Engineer: The target is a HEPN domain protein from Clostridium: MVKKKELQKLSDRKLEELKKLYDARFYDSVVEQSGLVVEYGLKASICKNIKKDMYPEYGRYKIHEPEKLIDLANLRNDLELEKSNNIDFFVSWSLLSKWSVNFRYRPIGSSDEKESKEYIKALDDQIGGVHPWIRKHW

The starting nanobody, numbered sequentially along its chain, is: QVQLQESGGGLVEAGGSLRLSCLGSGLPIRYSTIGWFRQAPGKEREFVASINPSGDSTNYADSVKGRFTISRDNAKNTVYLQMSSLKPEDTAVYYCAGVTERGESVWGQGTQVTVSS

In silico complex, binder last:
């Protein structure tokens, strides 16, 4: 089991790691790992929602999909409101919600600089970034 | 390259119906969440409705719930907005939008909907 506060730190740290991977031109790794920023952050938000310090690593909580994590965090209404009021966030979430743990099996060279930059922007953008939004809810 | 093209706009009397289409070209949109947005003169662009890739999750702005229905036909690479019980305040340019597999946002050119009383 992982503490809520550690999930928050993992989310923040992973985003900084993605920026370093981008600078080193590991574009496949940026895209592959981008969803982990969202997963860690939403799992911290789930801990808040269920009022526990530790994330339960069993049953319905053993999921990775951003859309399912939103529902477990009870953030569906907040998410749809933000998408409706913030076009840049709508775009960012549309990209990140497609992320899958199966991205790790994509062939080497599947991602390029442009795609990697769009994933980092979708996470980190000051206006439409998904990670700043998640931080408001953990 | 990748484009979205709206059609089906026009002039309609209050209480009437229109069906808007959003046709993707150059990229299968079946993998993308597609949203409809609208902009009335002098106002900011606002969200209307969205539909996920499989079509089993939809969302609507409160102002259109119960009157508008979003749907998709992935075989035709098209998303539809069925508008019923139209009101003068629905008058706007309607845009569809999505995100490519490479993360780029794509917007159509818009289609005018004018609802007269």
């Amino acid at each position: 089991m992982v503490k809520k506060k550690e999930l928050q730190k993992l989310s923040d740290r992973k985003l900084e790691e993605l920026k370093k991977l981008y600078d080193a031109r590991f574009y496949d790794s940026v895209v592959e790992q981008s969803g982990l920023v969202v997963e860690y952050g939403l799992k911290a938000s789930i801990c808040k929602n269920i009022k526990k310090d530790m994330y339960p690593e069993y049953g319905r909580y053993k999921i990775h999909e951003p859309e399912k994590l939103i529902d477990l965090a009870n953030l569906r209404n907040d998410l749809e409101l933000e998408k409706s009021n913030n076009i840049d966030f709508f775009v960012s979430w549309s990209l990140l919600s497609k992320w899958s743990v199966n991205f790790r099996y994509r062939p080497i060279g599947s991602s390029d600089e442009k795609e990697s930059k769009e994933y980092i922007k979708a996470l980190d953008d000051q206006i439409g970034g998904v990670h700043p939004w998640i931080r408001k809810h953990w | 390259q990748v484009q979205l093209q709206e059609s089906g706009g026009g002039l309609v009397e209050a209480g009437g119906s229109l069906r808007l289409s959003c046709l993707g070209s150059g990229l299968p949109i079946r993998y993308s969440t597609i949203g409809w947005f609208r902009q009335a003169p002098g106002k900011e662009r606002e969200f209307v409705a969205s539909i996920n890739p499989s079509g089993d999750s939809t969302n609507y702005a409160d102002s259109v719930k119960g009157r508008f229905t979003i749907s998709r036909d992935n075989a035709k690479n098209t998303v539809y907005l069925q508008m019923s019980s139209l009101k003068p305040e629905d008058t706007a340019v309607y845009y569809c939008a999505g995100v490519t597999e490479r993360g780029e946002s794509v917007w159509g050119q818009g289609t005018q909907v004018t609802v007269s009383s």

Analyst: All structures and binding outcomes here are computational predictions, and none has been measured.

Engineer: The first trial replaces S with Y at position 50, in the binder's CDR2. What happens?

Analyst: Predicted binding is weaker, so the starting design remains the parent sequence. S50 rests against the target's F90, and with tyrosine the complex has no reliable predicted arrangement. There may be too little room for a large ring.

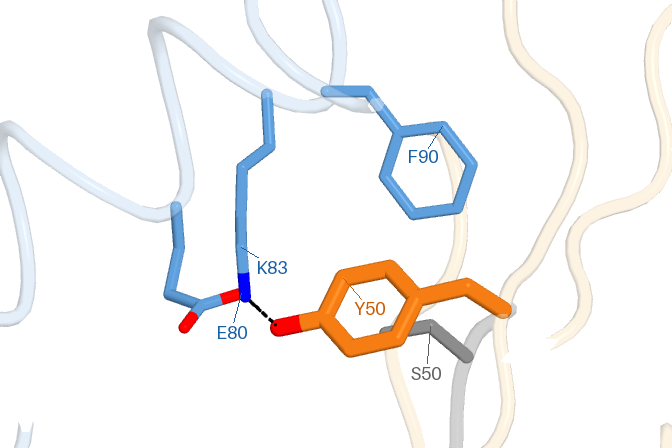
S to Y at position 50 near the target's E80, K83 and F90, with the old side chain gray, the new one orange and target residues blue. The close-ups each come from a single predicted structure, whose polar contacts are dashed; the text follows the consensus of the predictions, so the two can differ.

Engineer: What about G to E at position 103, in CDR3?

Analyst: It comes out behind in the prediction. The glycine only grazes the target's L95 and E118, and the variant cannot be placed with confidence. A long, acidic side chain plausibly sits poorly beside a leucine and another glutamate.

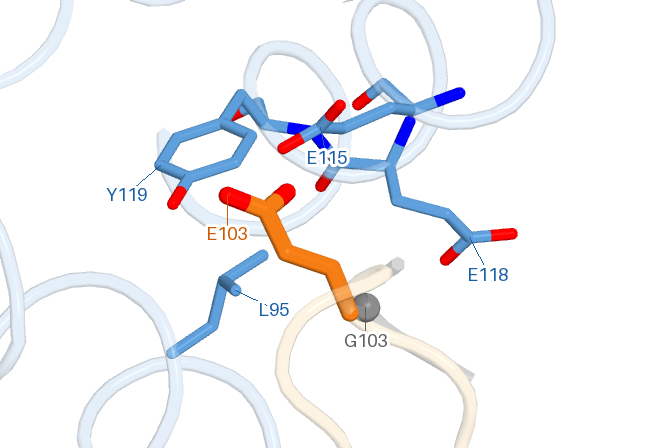
G to E at position 103, overlaid on the parent's pose, with the target's L95, E115, E118 and Y119.

Engineer: And N to K at position 59, in CDR2?

Analyst: Predicted affinity is far lower. N59 lies against the target's E80 and hydrogen-bonds to it. Lysine might seem a natural partner for glutamate, but it yields no dependable pose, perhaps because its length fits less well than the short amide.

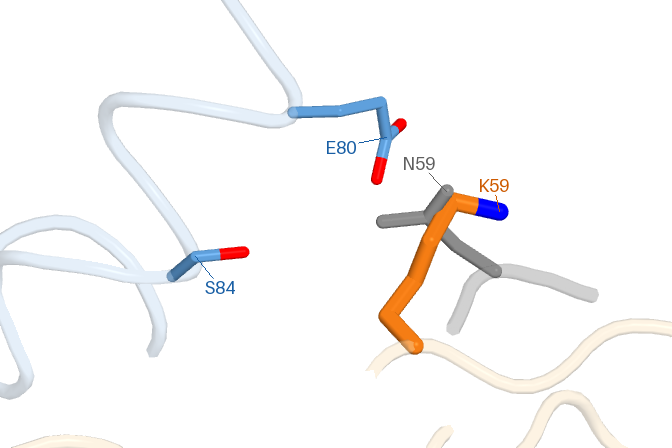
N to K at position 59, with the target's E80 and S84.

Engineer: How does S to D at position 105, in CDR3, fare?

Analyst: It falls far behind in the prediction. S105 touches the target's V91, whereas the aspartate variant has no trustworthy placement. Holding a charge against that nonpolar side chain would probably be costly.

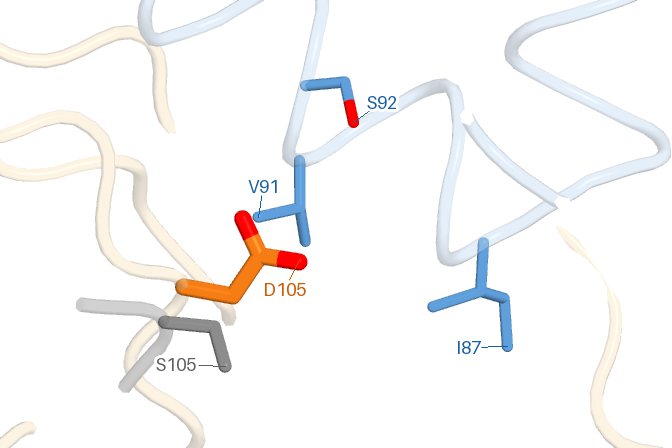
S to D at position 105, overlaid on the parent's pose, with the target's I87, V91 and S92.

Engineer: Next is G to I at position 35, in CDR1.

Analyst: Predicted binding is much weaker. G35 makes only glancing contact with the target's F90, and isoleucine leaves the docking uncertain. What looks like a gap to fill may be space the phenylalanine needs.

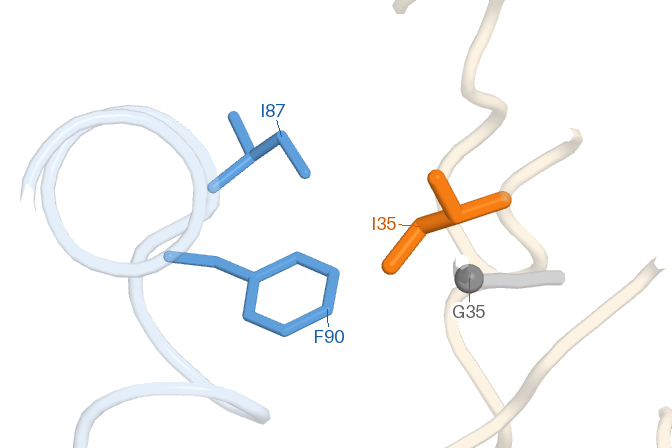
G to I at position 35, with the target's I87 and F90.

Engineer: What does E to D at position 104, in CDR3, do?

Analyst: It lowers predicted affinity sharply. E104 lies along the target's K114 and forms a salt bridge with it, while the variant has no convincing pose. Aspartate keeps the charge but is one carbon shorter, so reach or loop shape may matter.

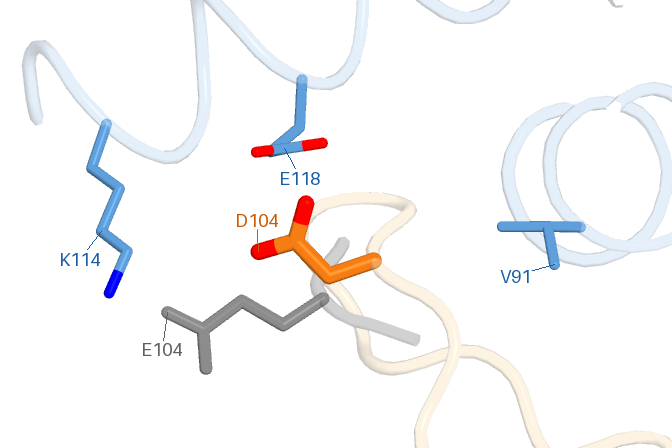
E to D at position 104, overlaid on the parent's pose, with the target's V91, K114 and E118.

Engineer: And Y to F at position 31, in CDR1?

Analyst: Predicted binding is essentially unchanged, and the parent sequence keeps tyrosine. Either residue just brushes the target's K98, which suggests the hydroxyl contributes little.

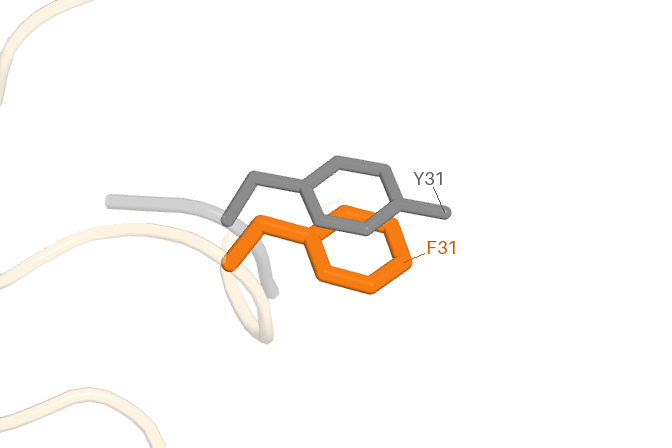
Y to F at position 31, with no target residue close enough to be drawn.

Engineer: What about S to G at position 50?

Analyst: That comes out far behind in the prediction. Glycine removes the side chain that meets the target's F90, and no reliable pose emerges. Since tyrosine also loses, this position seems to need a side chain, but a small one.

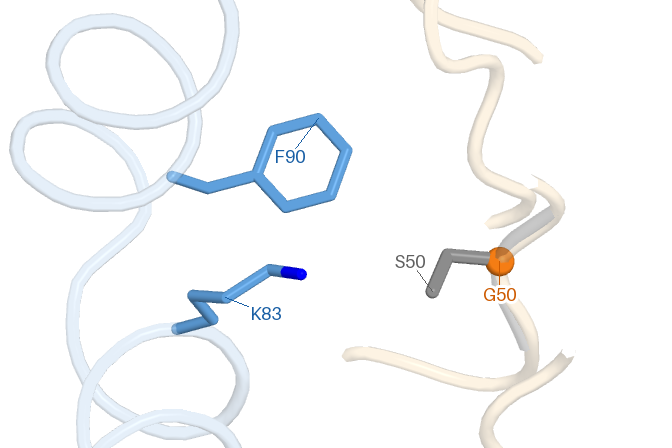
S to G at position 50, overlaid on the parent's pose, with the target's K83 and F90.

Engineer: How about V to I at position 99, in CDR3?

Analyst: Predicted affinity drops a long way. V99 nestles against the target's V91, S94 and L95, and its backbone hydrogen-bonds to K98. Isoleucine adds just one carbon, yet the binder's placement becomes uncertain. I infer that valine already fills the space.

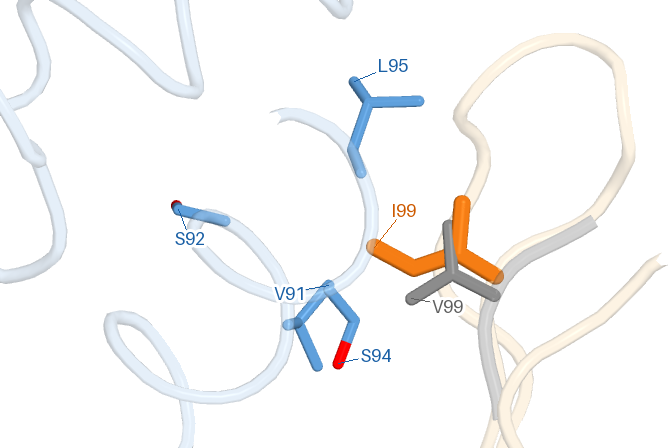
V to I at position 99, with the target's V91, S92, S94 and L95.

Engineer: Then E to D at position 101, also in CDR3?

Analyst: Predicted binding is much stronger, and this becomes the parent sequence. E101 scarcely reaches the target's E115, whereas D101 forms a salt bridge with the target's K98. The shorter side chain apparently puts its charge beside a better partner. Elsewhere, the binder's F47 gains contact with F90, and its N59 gains a hydrogen bond to S84.

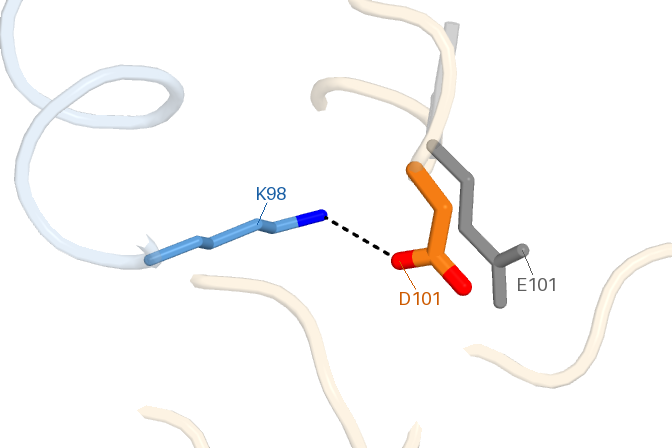
E to D at position 101, with the target's K98.

Engineer: With D101 in place, what does P to S at position 53, in CDR2, give?

Analyst: It comes out behind in the prediction and is dropped. Neither residue touches the target consistently, so the contacts don't explain the result. Proline may help hold the loop's shape.

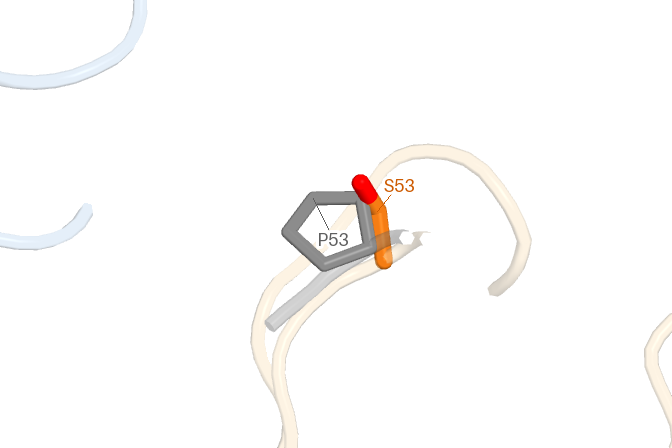
P to S at position 53, with no target residue close enough to be drawn.

Engineer: And S to R at position 57, in the same loop?

Analyst: Predicted affinity is far higher, so R57 joins D101 in the parent sequence. Serine has no lasting contact, but arginine reaches the target's D71 to form a salt bridge and lies against its R76. That puts like charges close together, and the binder's N59 loses its hydrogen bonds to E80 and S84. The new contacts seem to outweigh both costs.

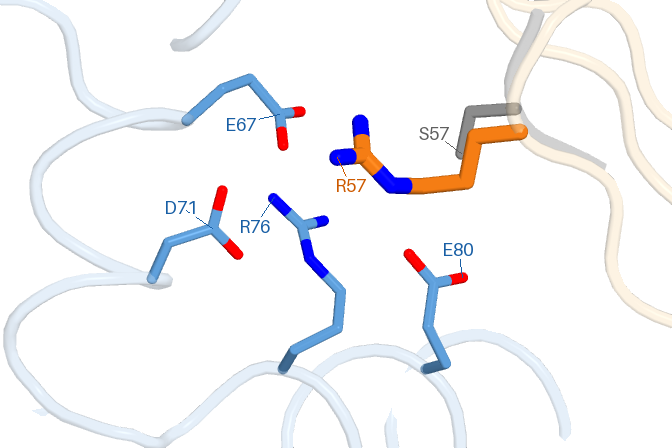
S to R at position 57, with the target's E67, D71, R76 and E80.

Engineer: What happens with G to A at position 103?

Analyst: It comes out ahead in the prediction and is carried forward. Where glycine only skims the target's L95 and E118, alanine fits against both, along with E115 and Y119. The binder's Y31 also gains a backbone hydrogen bond to K98, while its S105 loses contact with V91. A methyl group probably fills this hollow without the bulk and charge of the earlier glutamate.

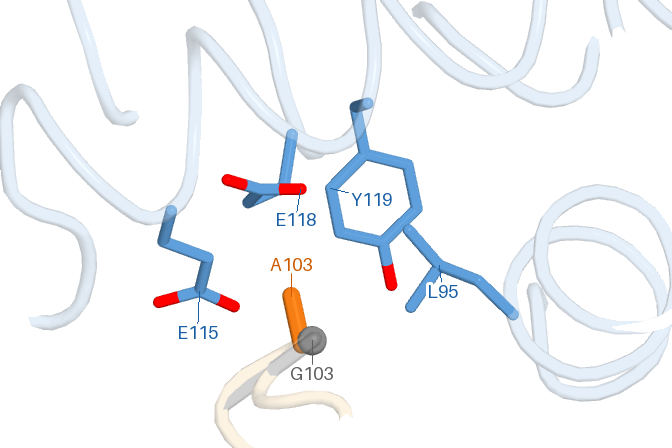
G to A at position 103, with the target's L95, E115, E118 and Y119.

Engineer: How does T to G at position 33, in CDR1, compare with that parent sequence?

Analyst: Predicted binding is much weaker, so threonine stays. T33 leans on the target's F90, and glycine has no stable contact. The binder's T100 gains a backbone hydrogen bond to K98 as its Y31 loses one. The likely cost is lost packing around F90, perhaps along with a looser loop.

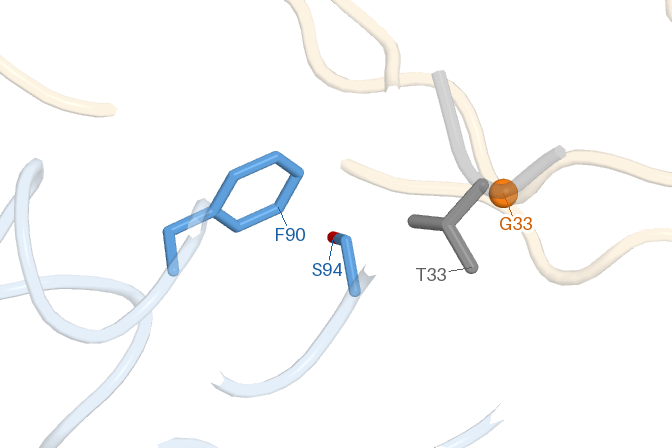
T to G at position 33, with the target's F90 and S94.

Engineer: What about Y to M at position 31?

Analyst: The two come out about level in the prediction, and tyrosine is retained. Y31's backbone hydrogen bond to the target's K98 gives way to a faint contact. Together with the phenylalanine result, this suggests that neither the side chain's identity nor that bond matters much.

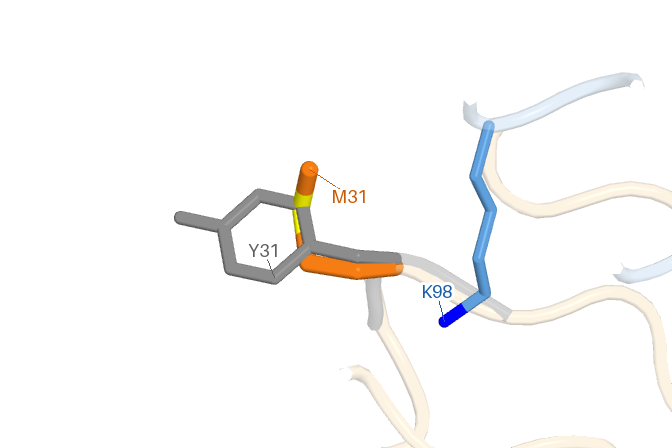
Y to M at position 31, with the target's K98.

Engineer: And S to P at position 50?

Analyst: Predicted affinity is far lower, and the parent sequence stands. Serine's contact with the target's F90 is replaced by an unresolved pose. Proline is compact, but it restricts the backbone and lacks an amide hydrogen. All the replacements tried here lose, so both serine's size and its backbone geometry may count.

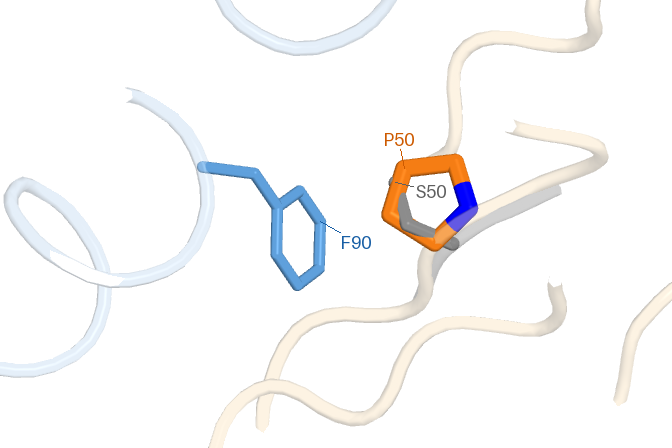
S to P at position 50, overlaid on the parent's pose, with the target's F90.

Engineer: Which design is best overall?

Analyst: The one combining E to D at position 101, S to R at position 57 and G to A at position 103. Its predicted binding is far stronger than the starting design's, and its interface is modelled with confidence.

Its sequence is: QVQLQESGGGLVEAGGSLRLSCLGSGLPIRYSTIGWFRQAPGKEREFVASINPSGDRTNYADSVKGRFTISRDNAKNTVYLQMSSLKPEDTAVYYCAGVTDRAESVWGQGTQVTVSS

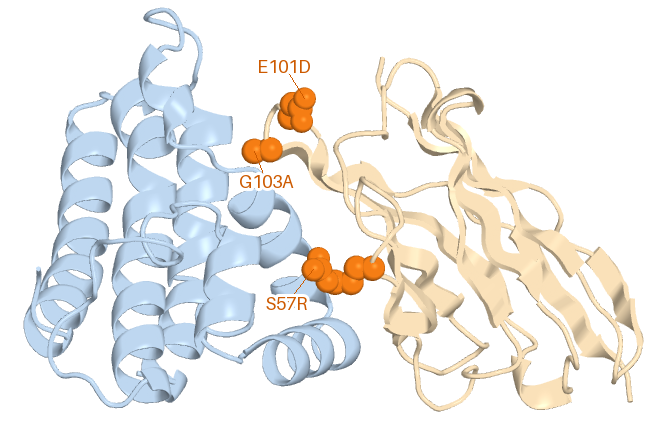
The whole final complex, with the target pale blue, the binder pale orange and the side chains that differ from the start as orange spheres.

Engineer: So what does this target want from a binder?

Analyst: The predictions favor a close fit over its helical I87, F90, V91 and L95. The binder's framework residues F37, R45 and W107 cover I87, while F37, F47 and the small T33 and S50 surround F90. Valine suits binder position 99, and alanine suits 103.

Around that core, they favor well-placed charges: aspartate at 101 for the target's K98 and arginine at 57 for its D71. The binder's R102 also pairs with D112 in a target loop, and its S32 hydrogen-bonds to K98, though neither is varied here. Position 31 tolerates the replacements tried.

The predictions argue against extra bulk at binder positions 35, 50 and 99, glycine at 33 or 50, proline at 50, glutamate at 103 and aspartate at 105. They also favor keeping P53, N59 and E104, although E104's salt bridge is not among the final contacts. Charge alone is a poor guide: the same shortening of glutamate to aspartate greatly strengthens predicted binding at 101 and greatly weakens it at 104.